User: The target is a DUF4258 domain-containing protein from Methylobacillus, and the binder is a nanobody.

Target sequence: MDYRLSDHALKRMVKRGVKEEWVREVLTNPDTTRNDEDDITLVHAVKAIADRGFKQLRVIYNETTEPVTVVTVFFE

Starting nanobody: QVQLQESGGGLVQPGGSLRLSCAASGRIDSDSYMSWFRQAPGKEREFVAVAYWSGGRTFYADSVQGRFTVSRDDAKNTVYLQMNSLKPEDTAVYYCAITQFGPNDRPRTYWGQGTQVTVSA

Computed backbone of the complex, before any changes:
């Protein structure tokens, strides 16, 4: 999956210590996905990250852009 | 927290142009982004365009690519949708939306009430 990181997502990755390799892993091989309840352009992809004690990383992306735009990331 | 007001809709002939405005009030974060959606009678609401405030990127639905342009006036917290070469198929209520991120970084989208655009001969 081709993707881009929004400026907001990049800032949050730095602040929260999220490696881009984890974001790529979530996008290519998510444990779960769902559409956002309010914004039909957004998809939530979630995966447990082994390097972080299997904490779930949520990656939220806009699926209508080409490439898709990662709008934010956070651990749950 | 955020209120959005669309304006600029109206009746126009095919091939004509309109410019919609979406004025946002309340607290607007610098990393938010704004979108345009539309809904024709009996149809689902569909994506039209998105403008990311930070980074300056814009994206358009295929059906409007090359005809519609999003721009912004940061000083007024206002986003514009310039609609050129309008077609009857563009007839819809147009909604703007803003997506912001809370302390937990979960997106929250606020919707305007909409403005009617009618394209007919």
């Amino acid at each position: 999956m081709d993707y881009r990181l929004s400026d907001h997502a990049l800032k949050r990755m730095v602040k929260r210590g999220v490696k881009e390799e984890w974001v790529r892993e979530v996008l290519t091989n998510p444990d779960t996905t769902r559409n956002d309840e309010d914004d039909i352009t957004l998809v939530h992809a979630v995966k447990a990250i082994a390097d972080r004690g299997f904490k779930q990383l949520r990656v939220i992306y806009n699926e209508t852009t080409e490439p898709v735009t990662v709008v934010t990331v956070f651990f749950e | 927290q955020v209120q959005l007001q669309e304006s600029g809709g109206g009746l126009v002939q095919p091939g004509g142009s309109l410019r919609l405005s979406c004025a946002a009030s309340g607290r607007i974060d610098s990393d938010s982004y704004m979108s345009w959606f539309r809904q024709a009678p009996g149809k689902e609401r569909e994506f039209v365009a998105v403008a990311y405030w930070s980074g300056g990127r814009t994206f358009y639905a295929d059906s409007v690519q090359g005809r519609f342009t999003v721009s912004r006036d940061d000083a007024k917290n206002t986003v514009y949708l310039q609609m050129n070469s309008l077609k009857p198929e563009d007839t819809a209520v147009y909604y703007c939306a803003i997506t912001q991120f809370g302390p937990n970084d979960r997106p929250r989208t606020y919707w305007g009430q909409g403005t009617q655009v009618t394209v007919s001969a």

Where do they meet?

Reply: The nanobody covers target strands bearing Arg4, Val71, Thr72 and Phe74, the helical residues His8, Arg12 and Arg16, and nearby loops. Numbering is sequential along each chain, with no antibody scheme. All structures and binding outcomes here are predictions, with no measurements behind them.

User: The starting design is our baseline. Is the Ser32Gly variant worse at binding?

Reply: No, they're predicted to be comparable, so the baseline stays. Neither residue at this CDR1 position makes lasting contact with the target, which may be why removing the side chain matters little.

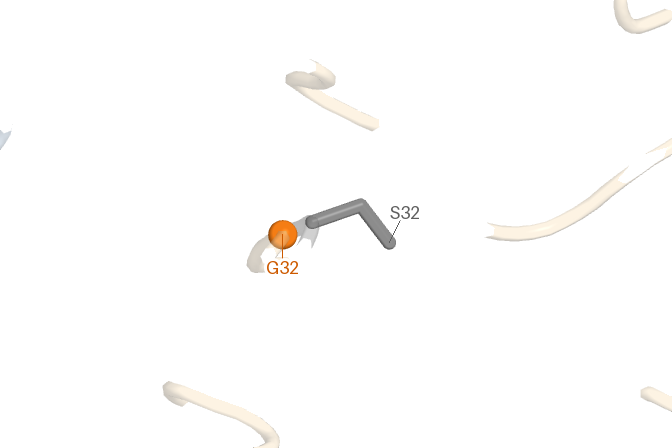
Ser32Gly, with the old side chain gray and the new orange; target residues, blue in close-ups, are too distant to appear here. Only one of the repeated predictions is pictured each time, with dashes for its possible hydrogen bonds; the text follows the consensus of the predictions, so the two can differ.

User: Would Asn104Asp be considered an affinity-maturing mutation?

Reply: Yes, predicted affinity rises greatly, and Asp104 enters the baseline. In CDR3, Asn104 grazes target Arg16 and Phe74, while aspartate grazes only Phe74. Elsewhere, binder Asp105 gains a backbone hydrogen bond to target Thr72 and loses its bond to His8, and binder Trp111 gains a hydrogen bond to target Asp38. The benefit may be indirect, since the mutated residue's own contacts don't explain it.

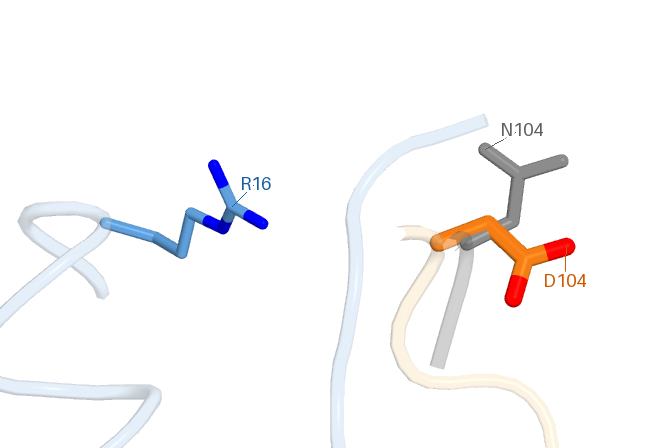
Asn104Asp beside target Arg16.

User: Does Phe101Tyr gain or lose affinity compared with the baseline?

Reply: It loses predicted affinity and is dropped. Phe101 in CDR3 rests against target His8, Val71 and Thr72. Tyrosine keeps those contacts and adds a hydrogen bond to the Val71 backbone, but that bond may not repay the cost of taking a polar group out of water.

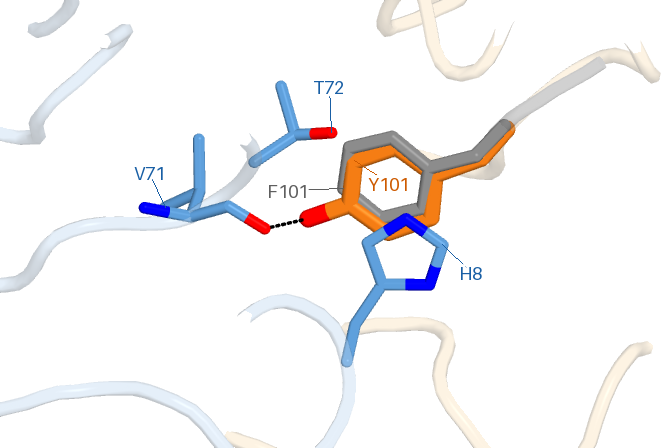
Phe101Tyr with target His8, Val71 and Thr72.

User: Is Asp105Gly expected to keep, gain or lose binding?

Reply: It is likely to gain binding, and Gly105 joins the baseline. This CDR3 position gives up salt bridges to target Arg12 and Arg16 and contact with Phe74, keeping its backbone hydrogen bond to Thr72. Meanwhile, binder Pro103 and Asp104 gain backbone hydrogen bonds to target Arg12. Glycine may let the loop settle against the helix in a way that outweighs the lost charge pairs.

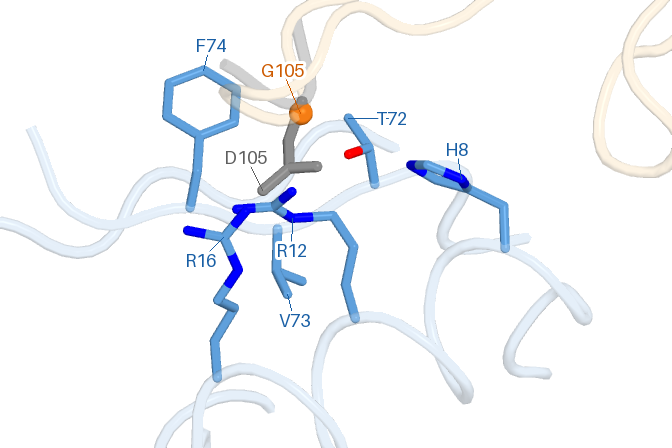
Asp105Gly with target His8, Arg12, Arg16, Thr72, Val73 and Phe74.

User: Does Tyr52Val bind less well than the baseline?

Reply: Yes, less well in the prediction, so tyrosine stays. Its ring in CDR2 lies against target Thr69 and Val71, whereas valine holds no consistent contact. The shorter side chain probably cannot reach that strand.

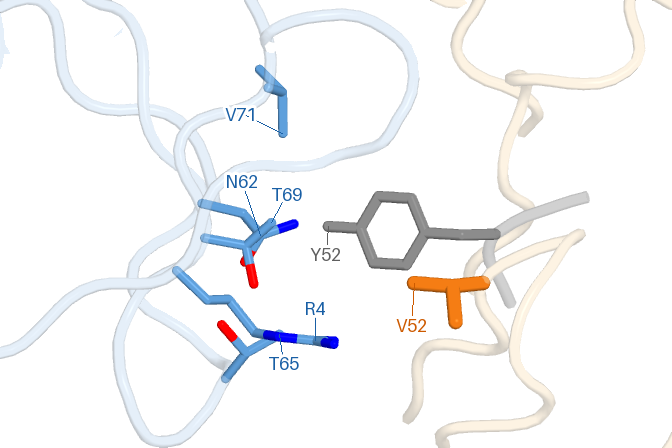
Tyr52Val with target Arg4, Asn62, Thr65, Thr69 and Val71.

User: Does Phe59Gln lose affinity for the target?

Reply: Yes, computed affinity falls, and the mutation is set aside. Phe59 in CDR2 touches target Arg4 and Thr65, while glutamine retains only Thr65. Binder Trp111 also loses its hydrogen bond to target Asp38. A flat aromatic face plausibly suits the arginine better than a flexible amide does.

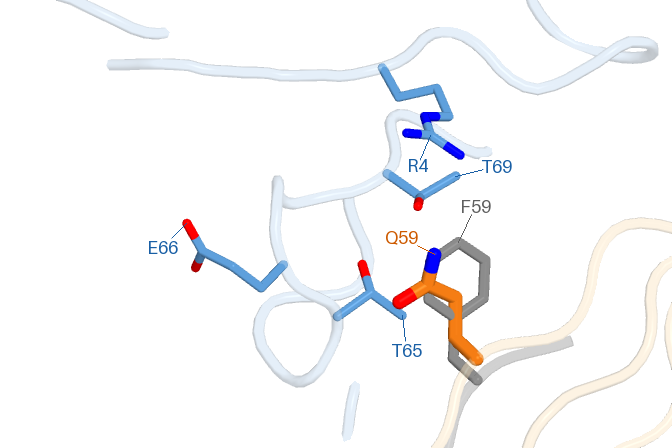
Phe59Gln with target Arg4, Thr65, Glu66 and Thr69.

User: In this round, is Gly55Asp worse at binding than the baseline?

Reply: No, it's predicted to be better, and Asp55 is carried forward. Glycine at this CDR2 position has no stable partner, but aspartate forms a salt bridge with target Arg4. That added charge pair is the likely source of the gain.

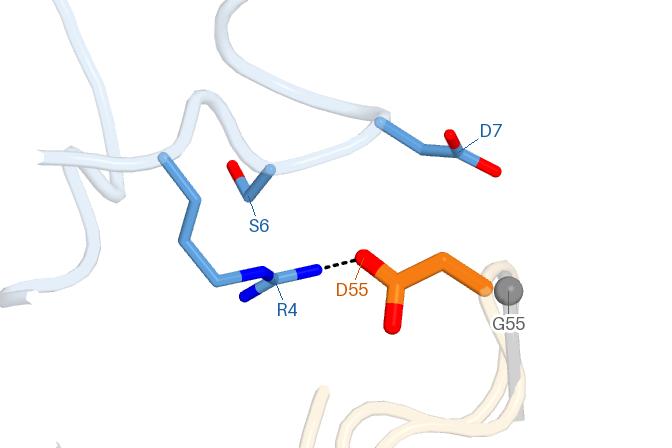
Gly55Asp with target Arg4, Ser6 and Asp7.

User: Would Arg57Val count as affinity-maturing?

Reply: No, modelled affinity stays flat, and the baseline keeps Arg57. This CDR2 arginine lies against target Arg4, placing positive charges close together, while valine only brushes it. Relief from repulsion may be offset by lost contact, or the position may simply matter little.

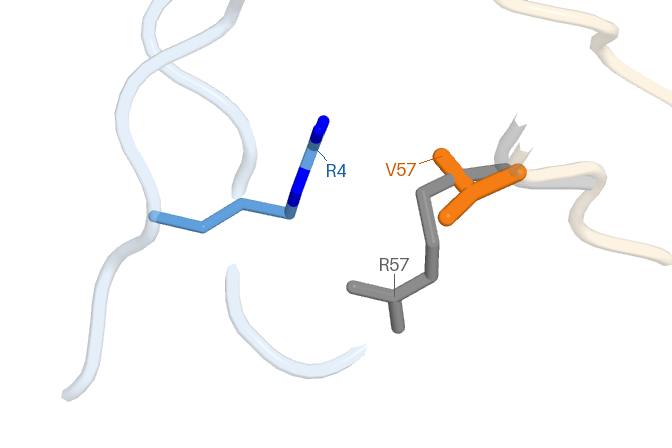
Arg57Val beside target Arg4.

User: Does Phe101His gain or lose affinity against the baseline?

Reply: It loses a great deal of predicted affinity, so Phe101 remains. Histidine still touches target His8 and Val71 and adds a hydrogen bond to His8, but it lets go of Thr72. Binder Tyr52 also loses target Val71, and binder Pro103 its backbone bond to target Arg12. Together with the tyrosine result, this suggests the spot prefers a nonpolar ring to an extra hydrogen bond.

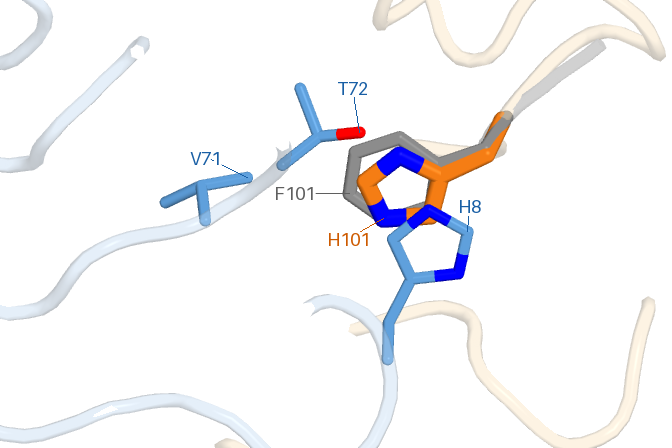
Phe101His with target His8, Val71 and Thr72.

User: Should I expect Tyr33Trp to keep, gain or lose binding?

Reply: It is expected to lose binding heavily and is not kept. Tyr33 in CDR1 sits against target Val71, and tryptophan reaches Leu42 as well. However, binder Pro103 loses its backbone hydrogen bonds to target Arg12 and Arg16, and binder Trp111 its bond to target Asp38. The larger ring may push other parts of the interface out of place.

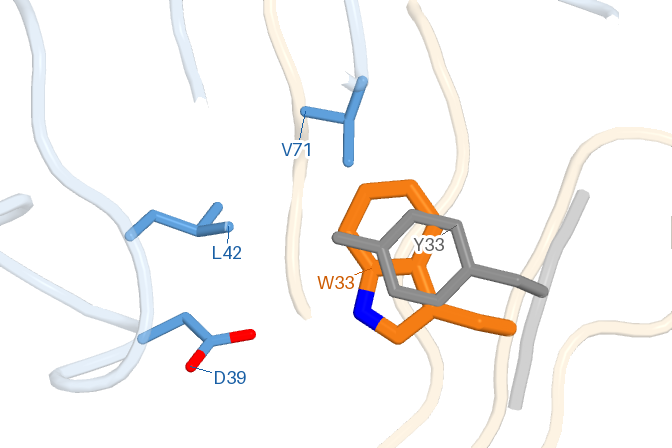
Tyr33Trp with target Asp39, Leu42 and Val71.

User: Does Phe59Leu bind the target less well than the baseline?

Reply: Yes, far less well by prediction, so Phe59 stays. Like glutamine, leucine keeps target Thr65 and loses Arg4. Binder Tyr52 also parts from target Asn62 and Val71, and binder Phe37 from target Ile40. Hydrophobicity alone seems insufficient here, which points again to the aromatic ring.

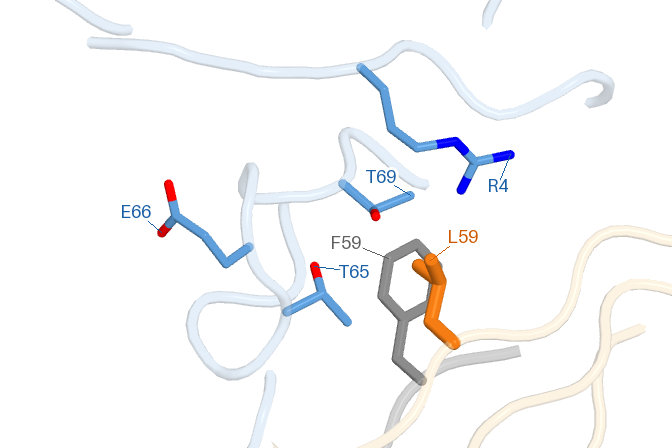
Phe59Leu with target Arg4, Thr65, Glu66 and Thr69.

User: Does Arg57Thr lose affinity?

Reply: No, predicted affinity is preserved, and the baseline is unchanged. Threonine maintains contact with target Arg4 without arginine's positive charge. Since neither it nor valine helps, the apparent repulsion probably costs little.

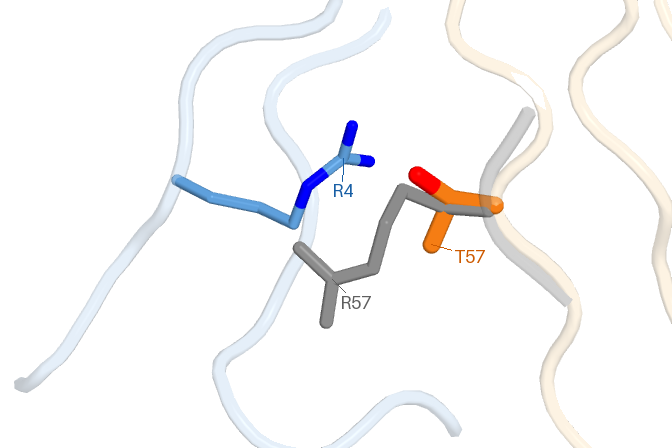
Arg57Thr beside target Arg4.

User: Is Val50Ser worse at binding than the baseline?

Reply: Yes, it's computed to be worse and is dropped. Val50 in CDR2 lightly touches target Asn62 and Thr65, while serine makes no persistent contact. Binder Tyr52 slips off target Val71, and binder Trp111 no longer rests against target Asp38. Valine may serve mainly to support neighboring side chains.

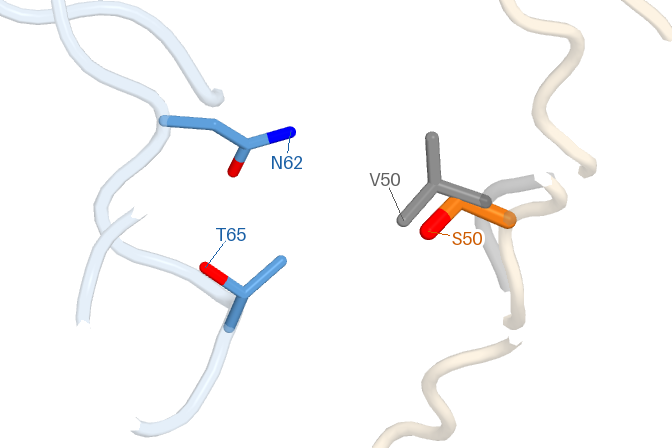
Val50Ser with target Asn62 and Thr65.

User: Would Asp104Ser mature affinity in this round?

Reply: No, predicted affinity stays level, so Asp104 remains. Both residues make a backbone hydrogen bond to target Arg12, which needs no particular side chain. At least with Gly105 in the binder, a negative charge here appears unnecessary.

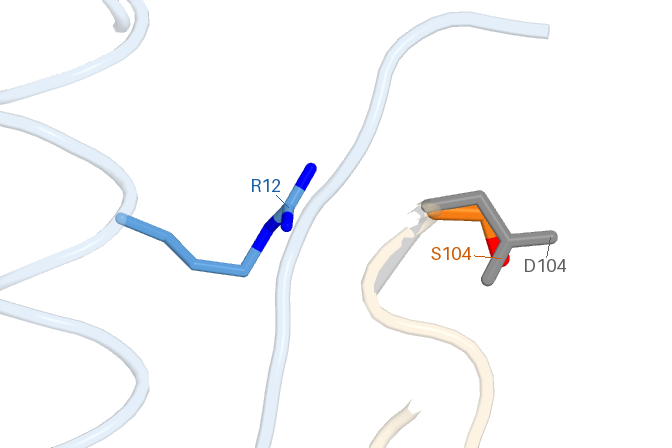
Asp104Ser beside target Arg12.

User: Does Thr99Leu gain or lose affinity relative to the baseline?

Reply: It loses predicted affinity sharply and is discarded. Thr99 in CDR3 skims target Asp39, whereas leucine leans on target Leu42, and binder Thr109 gains a hydrogen bond to Asp39. These contacts don't explain the loss, though a bulkier nonpolar group may fit poorly beside the target's acidic loop.

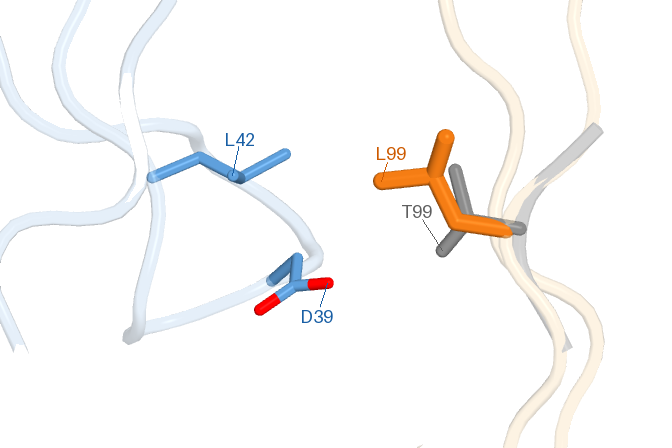
Thr99Leu with target Asp39 and Leu42.

User: Is Pro103Leu expected to keep, gain or lose binding?

Reply: It is likely to keep it, and the baseline retains proline. Either residue at this CDR3 position hydrogen-bonds through its backbone to target Arg12 and Arg16, so the side chain seems secondary.

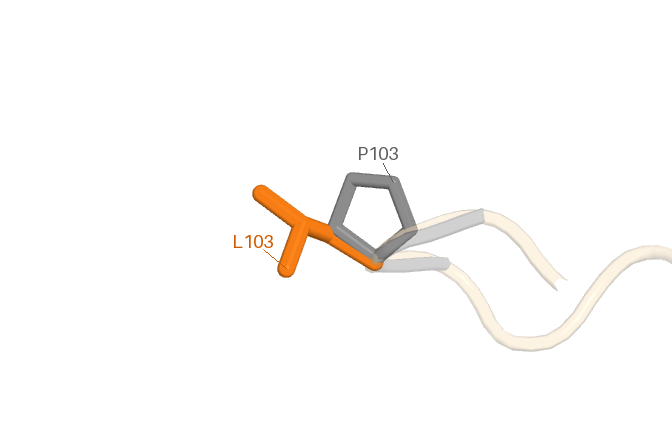
Pro103Leu, with no target residue near enough to be drawn.

User: Does Asp55Val bind less well than the baseline?

Reply: Yes, less well as modelled, so Asp55 stays. Valine gives up the salt bridge and only brushes target Arg4 and Asp7, while binder Tyr52 loses contact with target Val71. Aspartate's advantage over both glycine and valine suggests that its charge is what counts.

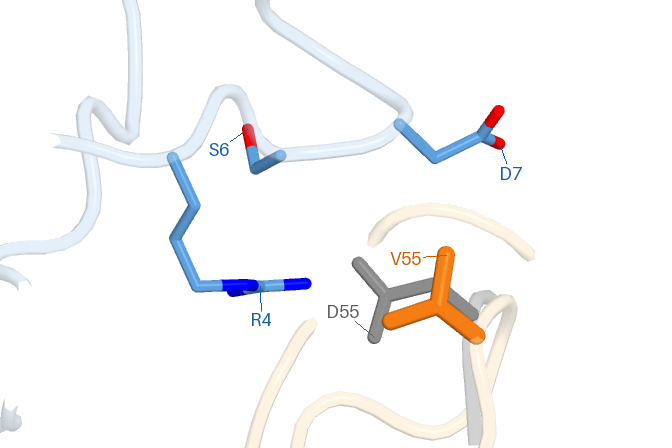
Asp55Val with target Arg4, Ser6 and Asp7.

User: Which design is best overall?

Reply: The Asn104Asp/Asp105Gly/Gly55Asp variant is predicted to bind far better than the starting nanobody, and its interface is modelled with confidence.

Final sequence: QVQLQESGGGLVQPGGSLRLSCAASGRIDSDSYMSWFRQAPGKEREFVAVAYWSDGRTFYADSVQGRFTVSRDDAKNTVYLQMNSLKPEDTAVYYCAITQFGPDGRPRTYWGQGTQVTVSA

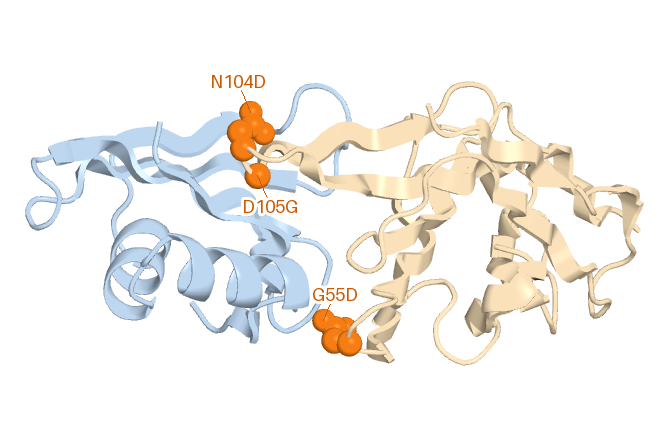
The whole final complex, with the target pale blue, the binder pale orange and side chains that differ from the start as orange spheres.

User: What does this target want from a binder?

Reply: The predictions favor an aromatic cluster around target Val71, made of binder Tyr33, Tyr52 and Phe101. At target Arg4, they favor the ring of binder Phe59 and the negative charge of binder Asp55. Along the target's Arg12, Arg16 and Thr72, they favor backbone hydrogen bonds from binder positions 103 to 105, with aspartate or serine at 104 and glycine at 105. The framework's Phe37, Phe47 and Trp111 also meet target loops, though no mutation tests them.

Binder positions 32, 57 and 103 tolerate the substitutions tried. The predictions disfavor removing the rings at 52 or 59, making 101 more polar, enlarging 33 to tryptophan or 99 to leucine, and replacing Val50 with serine. They also favor judging the interface as a whole, because a new hydrogen bond can accompany a poorer design, and lost salt bridges a better one.